The surface that this nanobody covers on Cohaesibacter bacteriohemerythrin is mostly helical, a patch of aromatic and aliphatic side chains interspersed with charged and polar ones.

Target sequence: MTLIEWEEGRHLVGVDEMDSVHQEFTLIVNRLGETQDPSIFKSLFIQLLEHTQEHFALEDQLMEETGFRGFEDHREEHERVLKQMNYINEKVQAGNLDFGRAFVEDLPRWFDLHADTMDNALAVHLKAAPEADSFAV

Starting nanobody: EVQLVESGGGLVQPGGSLTLSCAASGFTVSDYIMAWYRQAPGKKRELVAGVFLADSLAYMDSVKGRFTISRDNAKNSVYLQMNSLRAEDTAVYYCAAARGLSLVFDYWGQGTLVTVSS

Predicted starting complex, target first:
Amino acid sequence: MTLIEWEEGRHLVGVDEMDSVHQEFTLIVNRLGETQDPSIFKSLFIQLLEHTQEHFALEDQLMEETGFRGFEDHREEHERVLKQMNYINEKVQAGNLDFGRAFVEDLPRWFDLHADTMDNALAVHLKAAPEADSFAV
Amino acid sequence: EVQLVESGGGLVQPGGSLTLSCAASGFTVSDYIMAWYRQAPGKKRELVAGVFLADSLAYMDSVKGRFTISRDNAKNSVYLQMNSLRAEDTAVYYCAAARGLSLVFDYWGQGTLVTVSS
């Protein structure tokens, strides 16, 4: 079963770059939830980690460049998630997939909440800024 | 005030069983990733078992098949059933809770000692 069912009315925040990385995130998470092969799972988990680093770096840059007031709290959440992913990745690469699978099964709940709250607030901020017309849809 | 209180530790012979309990107050255990860690003398604290937000269970390799983590929402508690205990399971066992996907475990118990000795 698909772990994250992408729904445009729920998941789109209205900033093209954020929406693109969010869609890519869901695809990687769904592949992780579907694969039974340990080697493929290990490779996909590295892809998840690398994608998430790039995703958070994009959002952090947007927040800093536009003076988003929620930057500190949003960045702290990003740092916490990356620490978790790095720790779990160590277990996965050492051959313990249990923690990796458990972590991946929790990602939909985190993603829905993070996107609905922190990312949506950033998207609203970006769409209101005069210099941010290229981000608005 | 958030508290985690472990109990159930003790002295047991190899091959024996113990059930550890972790009573939580100040938060709802089903909203947190709940985990058991252990620390043997002179060793780093290690993650033993976890119950995640979606109720997925995970175990370190050396305890899989012998230990069972469970969550009782009605008692706001987490348990670790330990069977077929070995000398290398001797450690202080800690209950820990993490909000969401944060791996900075926000809350820790005081620990309960398990000694496996003949």
């Amino acid at each position: 079963m698909t772990l994250i069912e992408w729904e445009e009315g729920r998941h789109l925040v209205g900033v093209d770059e954020m929406d693109s990385v969010h869609q890519e995130f869901t695809l990687i998470v769904n592949r992780l939830g579907e694969t039974q092969d340990p080697s493929i799972f290990k490779s996909l988990f590295i892809q998840l980690l690398e994608h998430t680093q790039e995703h958070f770096a994009l959002e952090d840059q947007l927040m800093e460049e536009t003076g988003f007031r929620g930057f500190e709290d949003h960045r702290e959440e990003h740092e916490r998630v990356l620490k978790q992913m790095n720790y779990i990745n160590e277990k996965v690469q050492a051959g313990n997939l249990d923690f990796g699978r458990a972590f991946v099964e929790d990602l939909p709940r985190w993603f829905d909440l993070h996107a609905d709250t922190m990312d949506n607030a950033l998207a609203v901020h970006l769409k209101a800024a005069p210099e941010a017309d290229s981000f608005a849809v | 005030e958030v508290q985690l209180v472990e109990s159930g530790g003790g002295l047991v012979q190899p091959g024996g069983s113990l059930t550890l309990s972790c009573a939580a107050s100040g938060f709802t255990v089903s909203d947190y990733i709940m985990a058991w860690y252990r620390q043997a003398p002179g060793k780093k604290r290690e993650l033993v078992a976890g119950v995640f937000l979606a109720d997925s269970l995970a175990y370190m390799d050396s305890v899989k098949g012998r230990f069972t983590i469970s969550r009782d929402n009605a008692k706001n508690s987490v348990y670790l059933q330990m069977n077929s205990l070995r000398a290398e399971d001797t450690a202080v066992y800690y209950c820990a809770a993490a909000r969401g996907l944060s791996l900075v475990f926000d809350y820790w118990g005081q620990g309960t000692l398990v000694t496996v000795s003949s």

All structures and binding outcomes here come from computational prediction, not measurement. Residues are numbered sequentially along each chain, not by an antibody scheme. Each mutant is made from, and compared with, the parent sequence, meaning the best design so far.

## Mutant 1

Problem: In the binder's CDR1 loop, Ile33 only grazes target Gln84 and Asp106, while Ser102 in CDR3 rests against target Arg80. What do I33P and S102F do together?

Solution: The pair is predicted to be harmful. The binder shifts, Pro33 makes no lasting contact, and Phe102 lies against target Phe103, Asp106 and Trp110. The new ring may pull CDR3 toward these aromatics, or proline may distort CDR1.

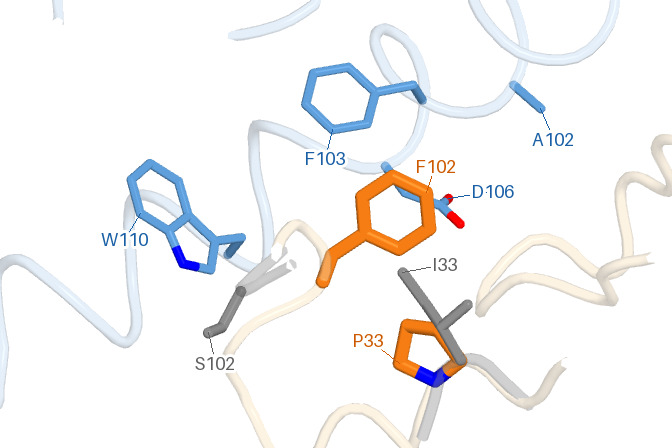
S102F and I33P near target Phe103, Asp106 and Trp110, with the old binder laid onto the new pose, old side chains gray, new ones orange and target residues blue. These views use one predicted model apiece and draw its polar contacts as dashes; the text follows the consensus of the predictions, so the two can differ.

## Mutant 2

Problem: The backbone of Tyr59 in CDR2 hydrogen-bonds to target Asn96. How does Y59Q fare?

Solution: It underperforms in silico. Gln59 keeps the backbone bond, so the contacts do not explain the loss. Perhaps the tyrosine ring supports the binder's own fold.

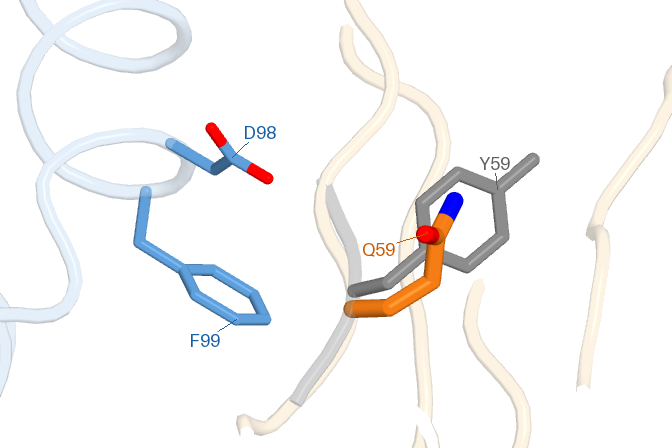
Y59Q beside target Asp98 and Phe99.

## Mutant 3

Problem: Leu103 in CDR3 touches target Lys83, Gln84 and Tyr87, with a backbone hydrogen bond to Gln84. What follows from L103I?

Solution: The replacement is predicted to be harmless but brings no gain, so it is not kept. Ile103 makes the same contacts, probably because it matches leucine in size and hydrophobicity.

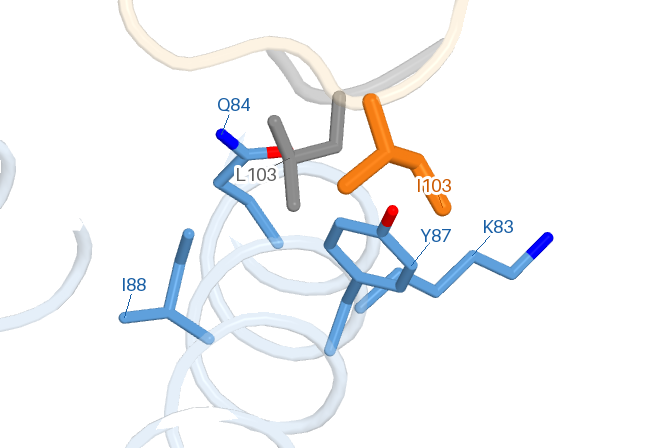
L103I among target Lys83, Gln84, Tyr87 and Ile88.

## Mutant 4

Problem: Phe52 in CDR2 sits against target Phe99, Ala102, Phe103 and Asp106, and Leu101 in CDR3 against target Phe103, Leu107 and Trp110. What happens with F52Y and L101W?

Solution: The modelled interaction gets weaker. In a shifted pose, Tyr52 lacks the contact with target Phe99, while Trp101 reaches target Glu77 and Leu113 and forms a backbone bond with Trp110. Binder Leu103 lets go of target Gln84. Either larger side chain could be displacing the loops.

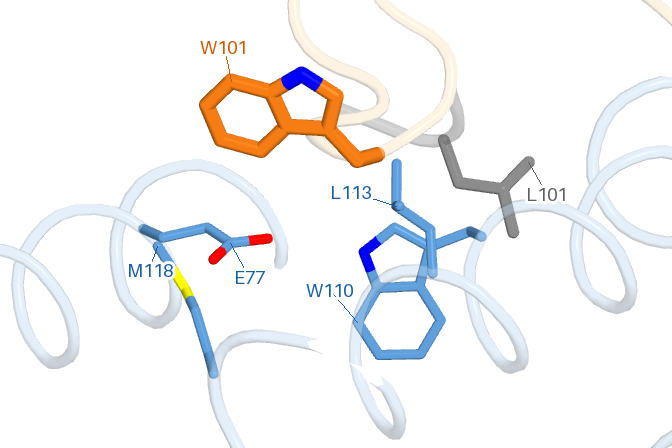
L101W near target Glu77, Trp110 and Leu113, with the old binder laid onto the new pose.

## Mutant 5

Problem: Asp55 in CDR2 and Val104 in CDR3 have no steady partners, and binder Ser102 touches target Arg80. What is the effect of D55G, S102T and V104I?

Solution: The predicted effect is positive, and this becomes the parent sequence. Thr102 stays on target Arg80 and adds a backbone bond to Gln84, while Ile104 reaches target Arg80 and Lys83. Gly55 has no steady contact, but binder Tyr59 gains a backbone bond to target Asp98. Slightly larger CDR3 side chains may fit the helix more closely, though no single replacement can be credited.

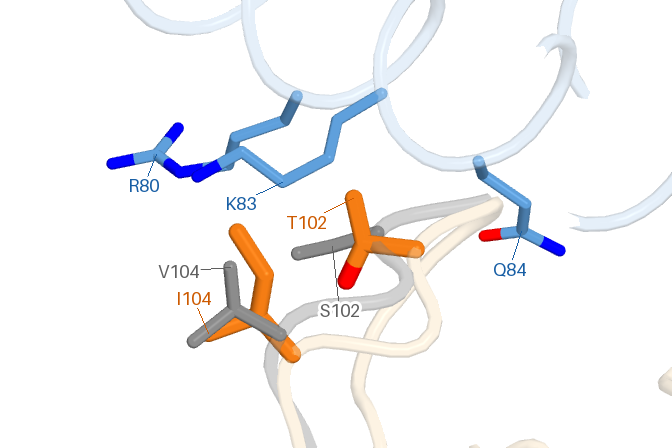
S102T and V104I beside target Arg80, Lys83 and Gln84.

## Mutant 6

Problem: Binder Thr102 now touches target Arg80 and has a backbone bond to Gln84. What does T102W do?

Solution: It is predicted to be harmful. Trp102 retains the bond but leaves Arg80, and binder Tyr59 loses its bond to target Asp98. This position seems poorly suited to a large ring, in line with mutant 1.

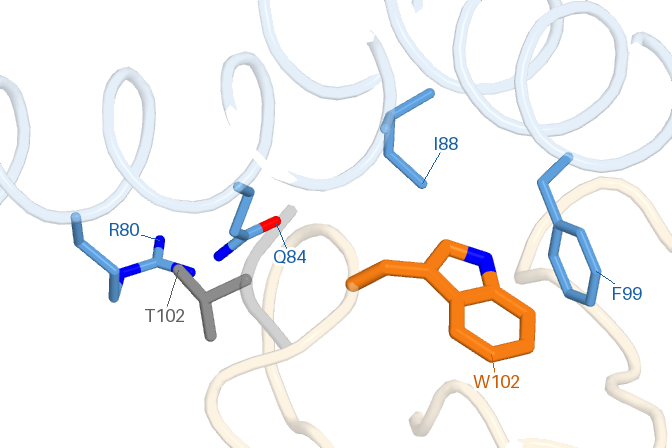
T102W with target Arg80, Gln84, Ile88 and Phe99.

## Mutant 7

Problem: Ser56 in CDR2 touches target Ala102 and hydrogen-bonds to Glu105. How does S56R compare?

Solution: The predicted effect is neutral, and the parent sequence stays. Arg56 lies along target Arg101, Ala102 and Glu105, forming a salt bridge with the glutamate. Repulsion from the nearby Arg101 may cancel that benefit.

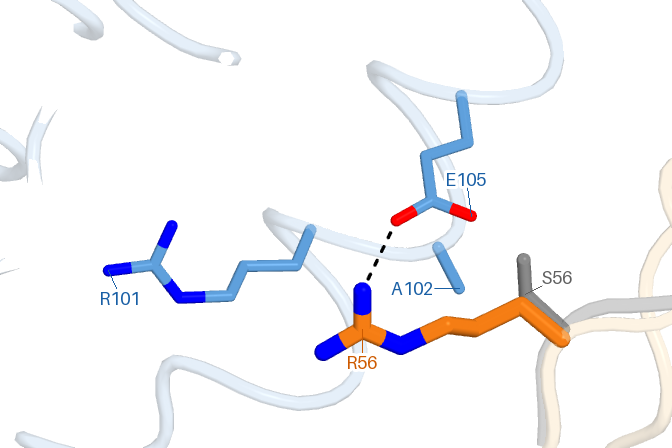
S56R beside target Arg101, Ala102 and Glu105.

## Mutant 8

Problem: The same serine, in contact with target Ala102 and Glu105, receives the replacement S56Y. What is the result?

Solution: The modelled interaction gets much weaker. Tyr56 keeps both partners and the hydrogen bond, but binder Met60 leaves target Phe99, and binder Thr102 loses its backbone bond to target Gln84. A rigid ring, unlike flexible arginine, may fit only by disturbing other parts of the interface.

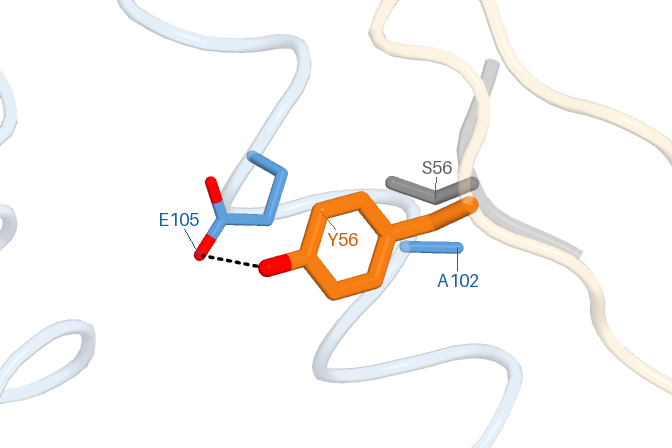
S56Y beside target Ala102 and Glu105.

## Mutant 9

Problem: Binder Phe52 touches target Phe99, Ala102, Phe103 and Asp106. In CDR3, Arg99 lies near the like-charged target Arg80, and Leu101 meets target Phe103, Asp106, Leu107 and Trp110. What do F52M, R99Y and L101K produce?

Solution: The predicted effect is strongly negative. The binder cannot be placed reliably, so its new contacts are unknown. Losing an aromatic ring and putting a charge on a hydrophobic patch are plausible causes, but the three replacements cannot be separated.

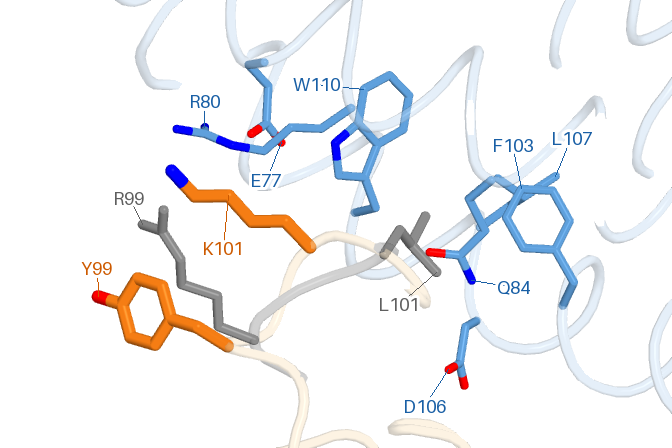
L101K and R99Y laid onto the earlier design's pose, near target Arg80, Phe103, Leu107 and Trp110.

## Mutant 10

Problem: F52Y alone adds a hydroxyl to the binder ring that meets target Phe99, Ala102, Phe103 and Asp106. How does it fare?

Solution: It underperforms by a wide margin in silico. Tyr52 keeps all four partners, yet binder Met60 loses target Phe99, and the backbone bond from binder Thr102 to target Gln84 disappears. The hydroxyl is probably costly to bury in such a close, largely nonpolar site.

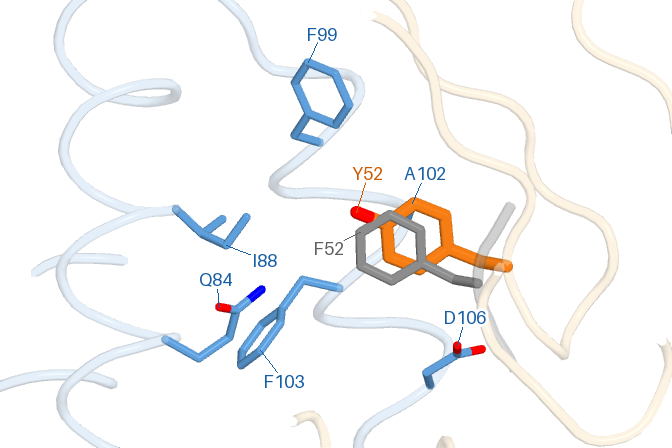
F52Y among target Gln84, Ile88, Phe99, Ala102, Phe103 and Asp106.

## Mutant 11

Problem: In CDR2, Leu53 and Ala54 both make backbone bonds to target Asp106, which Leu53 also leans on. Binder Ser56 contacts target Ala102 and Glu105. What comes of L53Y, A54V and S56T?

Solution: The combination is predicted to be very harmful. The hydrogen bonds survive, Tyr53 adds one to target Arg109, and Val54 touches target Glu105. These contacts do not account for the loss, though two beta-branched residues might strain the turn.

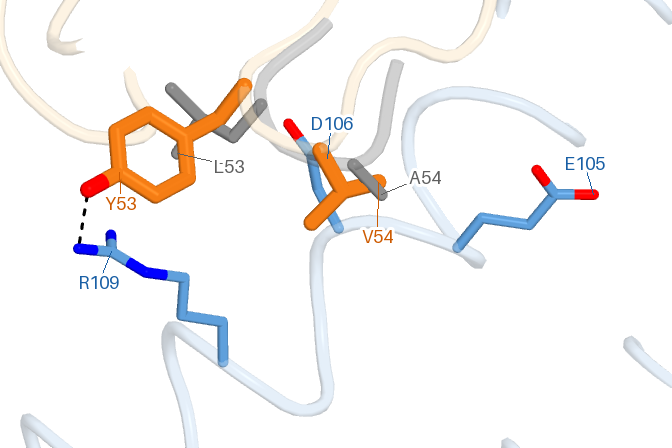
L53Y and A54V near target Glu105, Asp106 and Arg109.

## Mutant 12

Problem: Binder Phe52 sits on the patch around target Phe99 and Phe103, Ser56 meets target Ala102 and Glu105, and Tyr59 has backbone bonds to target Asn96 and Asp98. What do F52Y, S56K and Y59V do?

Solution: The modelled interaction becomes far weaker, and no trustworthy arrangement of the complex emerges. Given mutant 10, F52Y could be enough to explain this, leaving the roles of the other two uncertain.

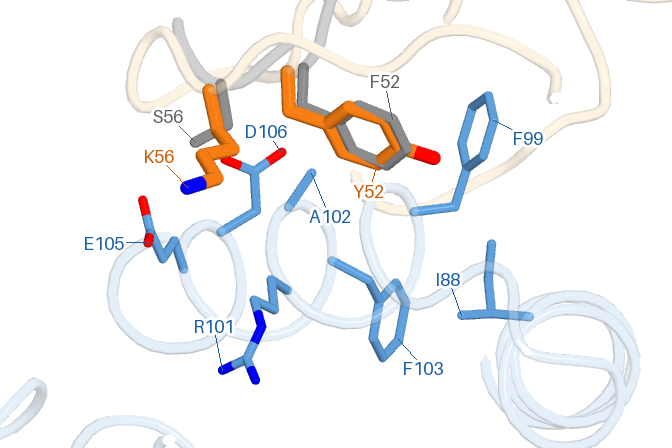
F52Y and S56K with target Phe99, Arg101, Phe103 and Glu105.

## Mutant 13

Problem: Binder Ser56 contacts target Ala102 and Glu105, whereas Ala98 in CDR3 has no steady partner. What happens when S56R is paired with A98G?

Solution: This mutant outperforms the parent sequence in silico and takes its place. Arg56 again forms a salt bridge with target Glu105. Gly98 has no steady contact, but CDR3 rearranges: Leu101 gains a backbone bond to target Arg80, and Ile104 replaces Leu103 in packing against target Gln84. Binder Thr102 leaves Arg80 and trades its backbone bond to Gln84 for a side-chain one. Since S56R alone is neutral, glycine probably makes the difference by letting the loop resettle, possibly in concert with Arg56.

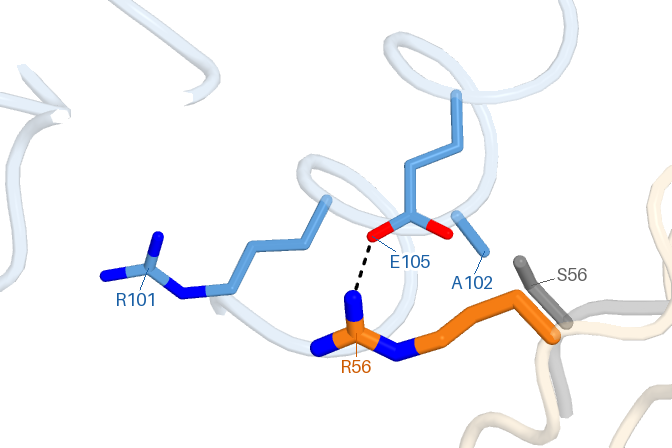
S56R with target Arg101, Ala102 and Glu105.

## Mutant 14

Problem: In the current parent sequence, binder Arg99 makes no lasting target contact. What is the effect of R99K?

Solution: It is predicted to be helpful and is carried forward. Lys99 has no steady partner either, but binder Thr102 moves its hydrogen bond from target Gln84 to Arg80. The benefit seems indirect, perhaps arising from loop shape.

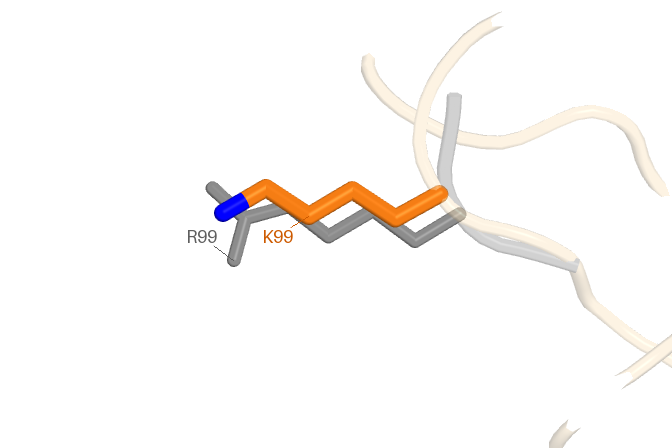
R99K, with no target residue close enough to be drawn.

## Mutant 15

Problem: Binder Leu103 now rests on target Tyr87 and Ile88 and has a backbone bond to Gln84. How does L103W compare?

Solution: The predicted effect is large and negative. Trp103 extends to target Phe99, Ala102 and Phe103 and hydrogen-bonds to Asp106. Meanwhile, binder Phe52 loses target Phe99 and Ala102, and framework Tyr37 loses its bond to target Tyr87. Tryptophan appears to compete with Phe52 for the same surface.

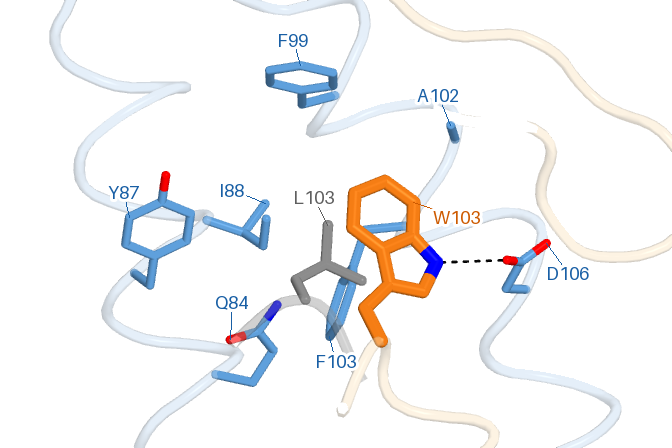
L103W among target Gln84, Tyr87, Ile88, Phe99, Phe103 and Asp106.

## Mutant 16

Problem: Binder Ala54 touches target Glu105 and has a backbone bond to Asp106. Binder Arg56 pairs with target Glu105, and Thr102 hydrogen-bonds to target Arg80. What follows from A54S, R56T and T102S?

Solution: The modelled interaction weakens. Ser54 adds a hydrogen bond to Asp106, but Thr56 offers Glu105 a hydrogen bond in place of the salt bridge, and Ser102 only brushes target Arg80 and Gln84. Together, these losses may outweigh the added bond.

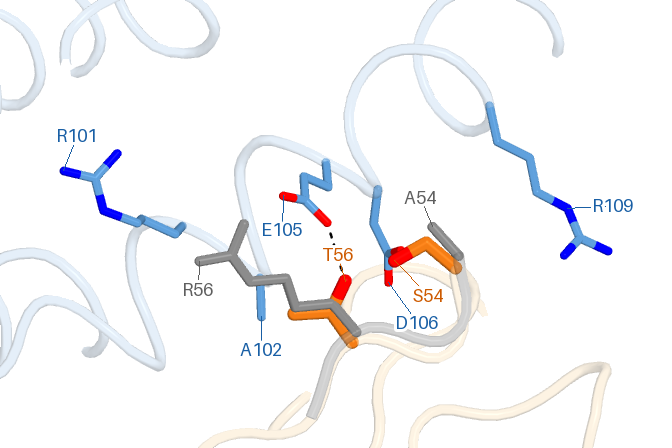
R56T and A54S near target Arg101, Glu105 and Asp106.

## What this target wants

The best design is mutant 14, which carries D55G, S56R, A98G, R99K, S102T and V104I. It far outperforms the starting nanobody in silico, and its interface is predicted with confidence.

Final sequence: EVQLVESGGGLVQPGGSLTLSCAASGFTVSDYIMAWYRQAPGKKRELVAGVFLAGRLAYMDSVKGRFTISRDNAKNSVYLQMNSLRAEDTAVYYCAAGKGLTLIFDYWGQGTLVTVSS

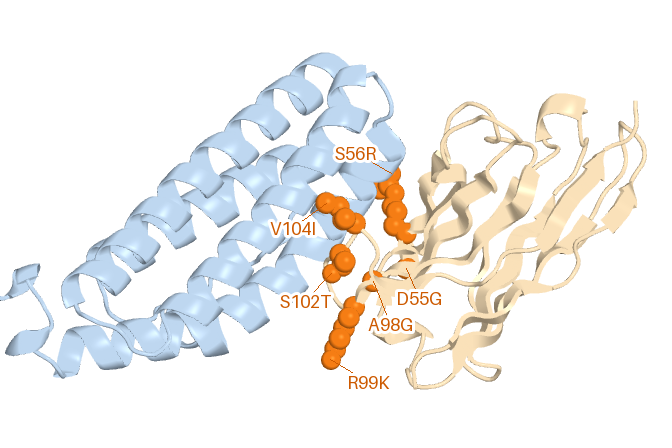
The whole final complex, with the target pale blue, the binder pale orange and side chains that differ from the start as orange spheres.

The predictions favor a hydrophobic center of closely matched size. Binder position 52 suits phenylalanine, against target Phe99 and Phe103. Position 101 retains leucine, against target Phe103 and Trp110, and position 103 accepts leucine or isoleucine beside target Tyr87.

Around this center, the favored design makes backbone bonds from binder positions 53 and 54 to target Asp106, from 59 to target Asn96 and Asp98, and from 103 and 104 to target Gln84. Binder Arg56 and Lys64 form salt bridges with target Glu105 and Asp98, respectively. In CDR3, the predictions favor a small polar Thr102 and an aliphatic Ile104, introduced together with Gly55, as well as Gly98 and Lys99, which seem to act indirectly.

They disfavor a hydroxyl on the ring at binder position 52, glutamine at 59, and bulky aromatics at 56, 102 and 103. A side chain that reaches more of the target can still weaken predicted binding when its neighbors lose their contacts.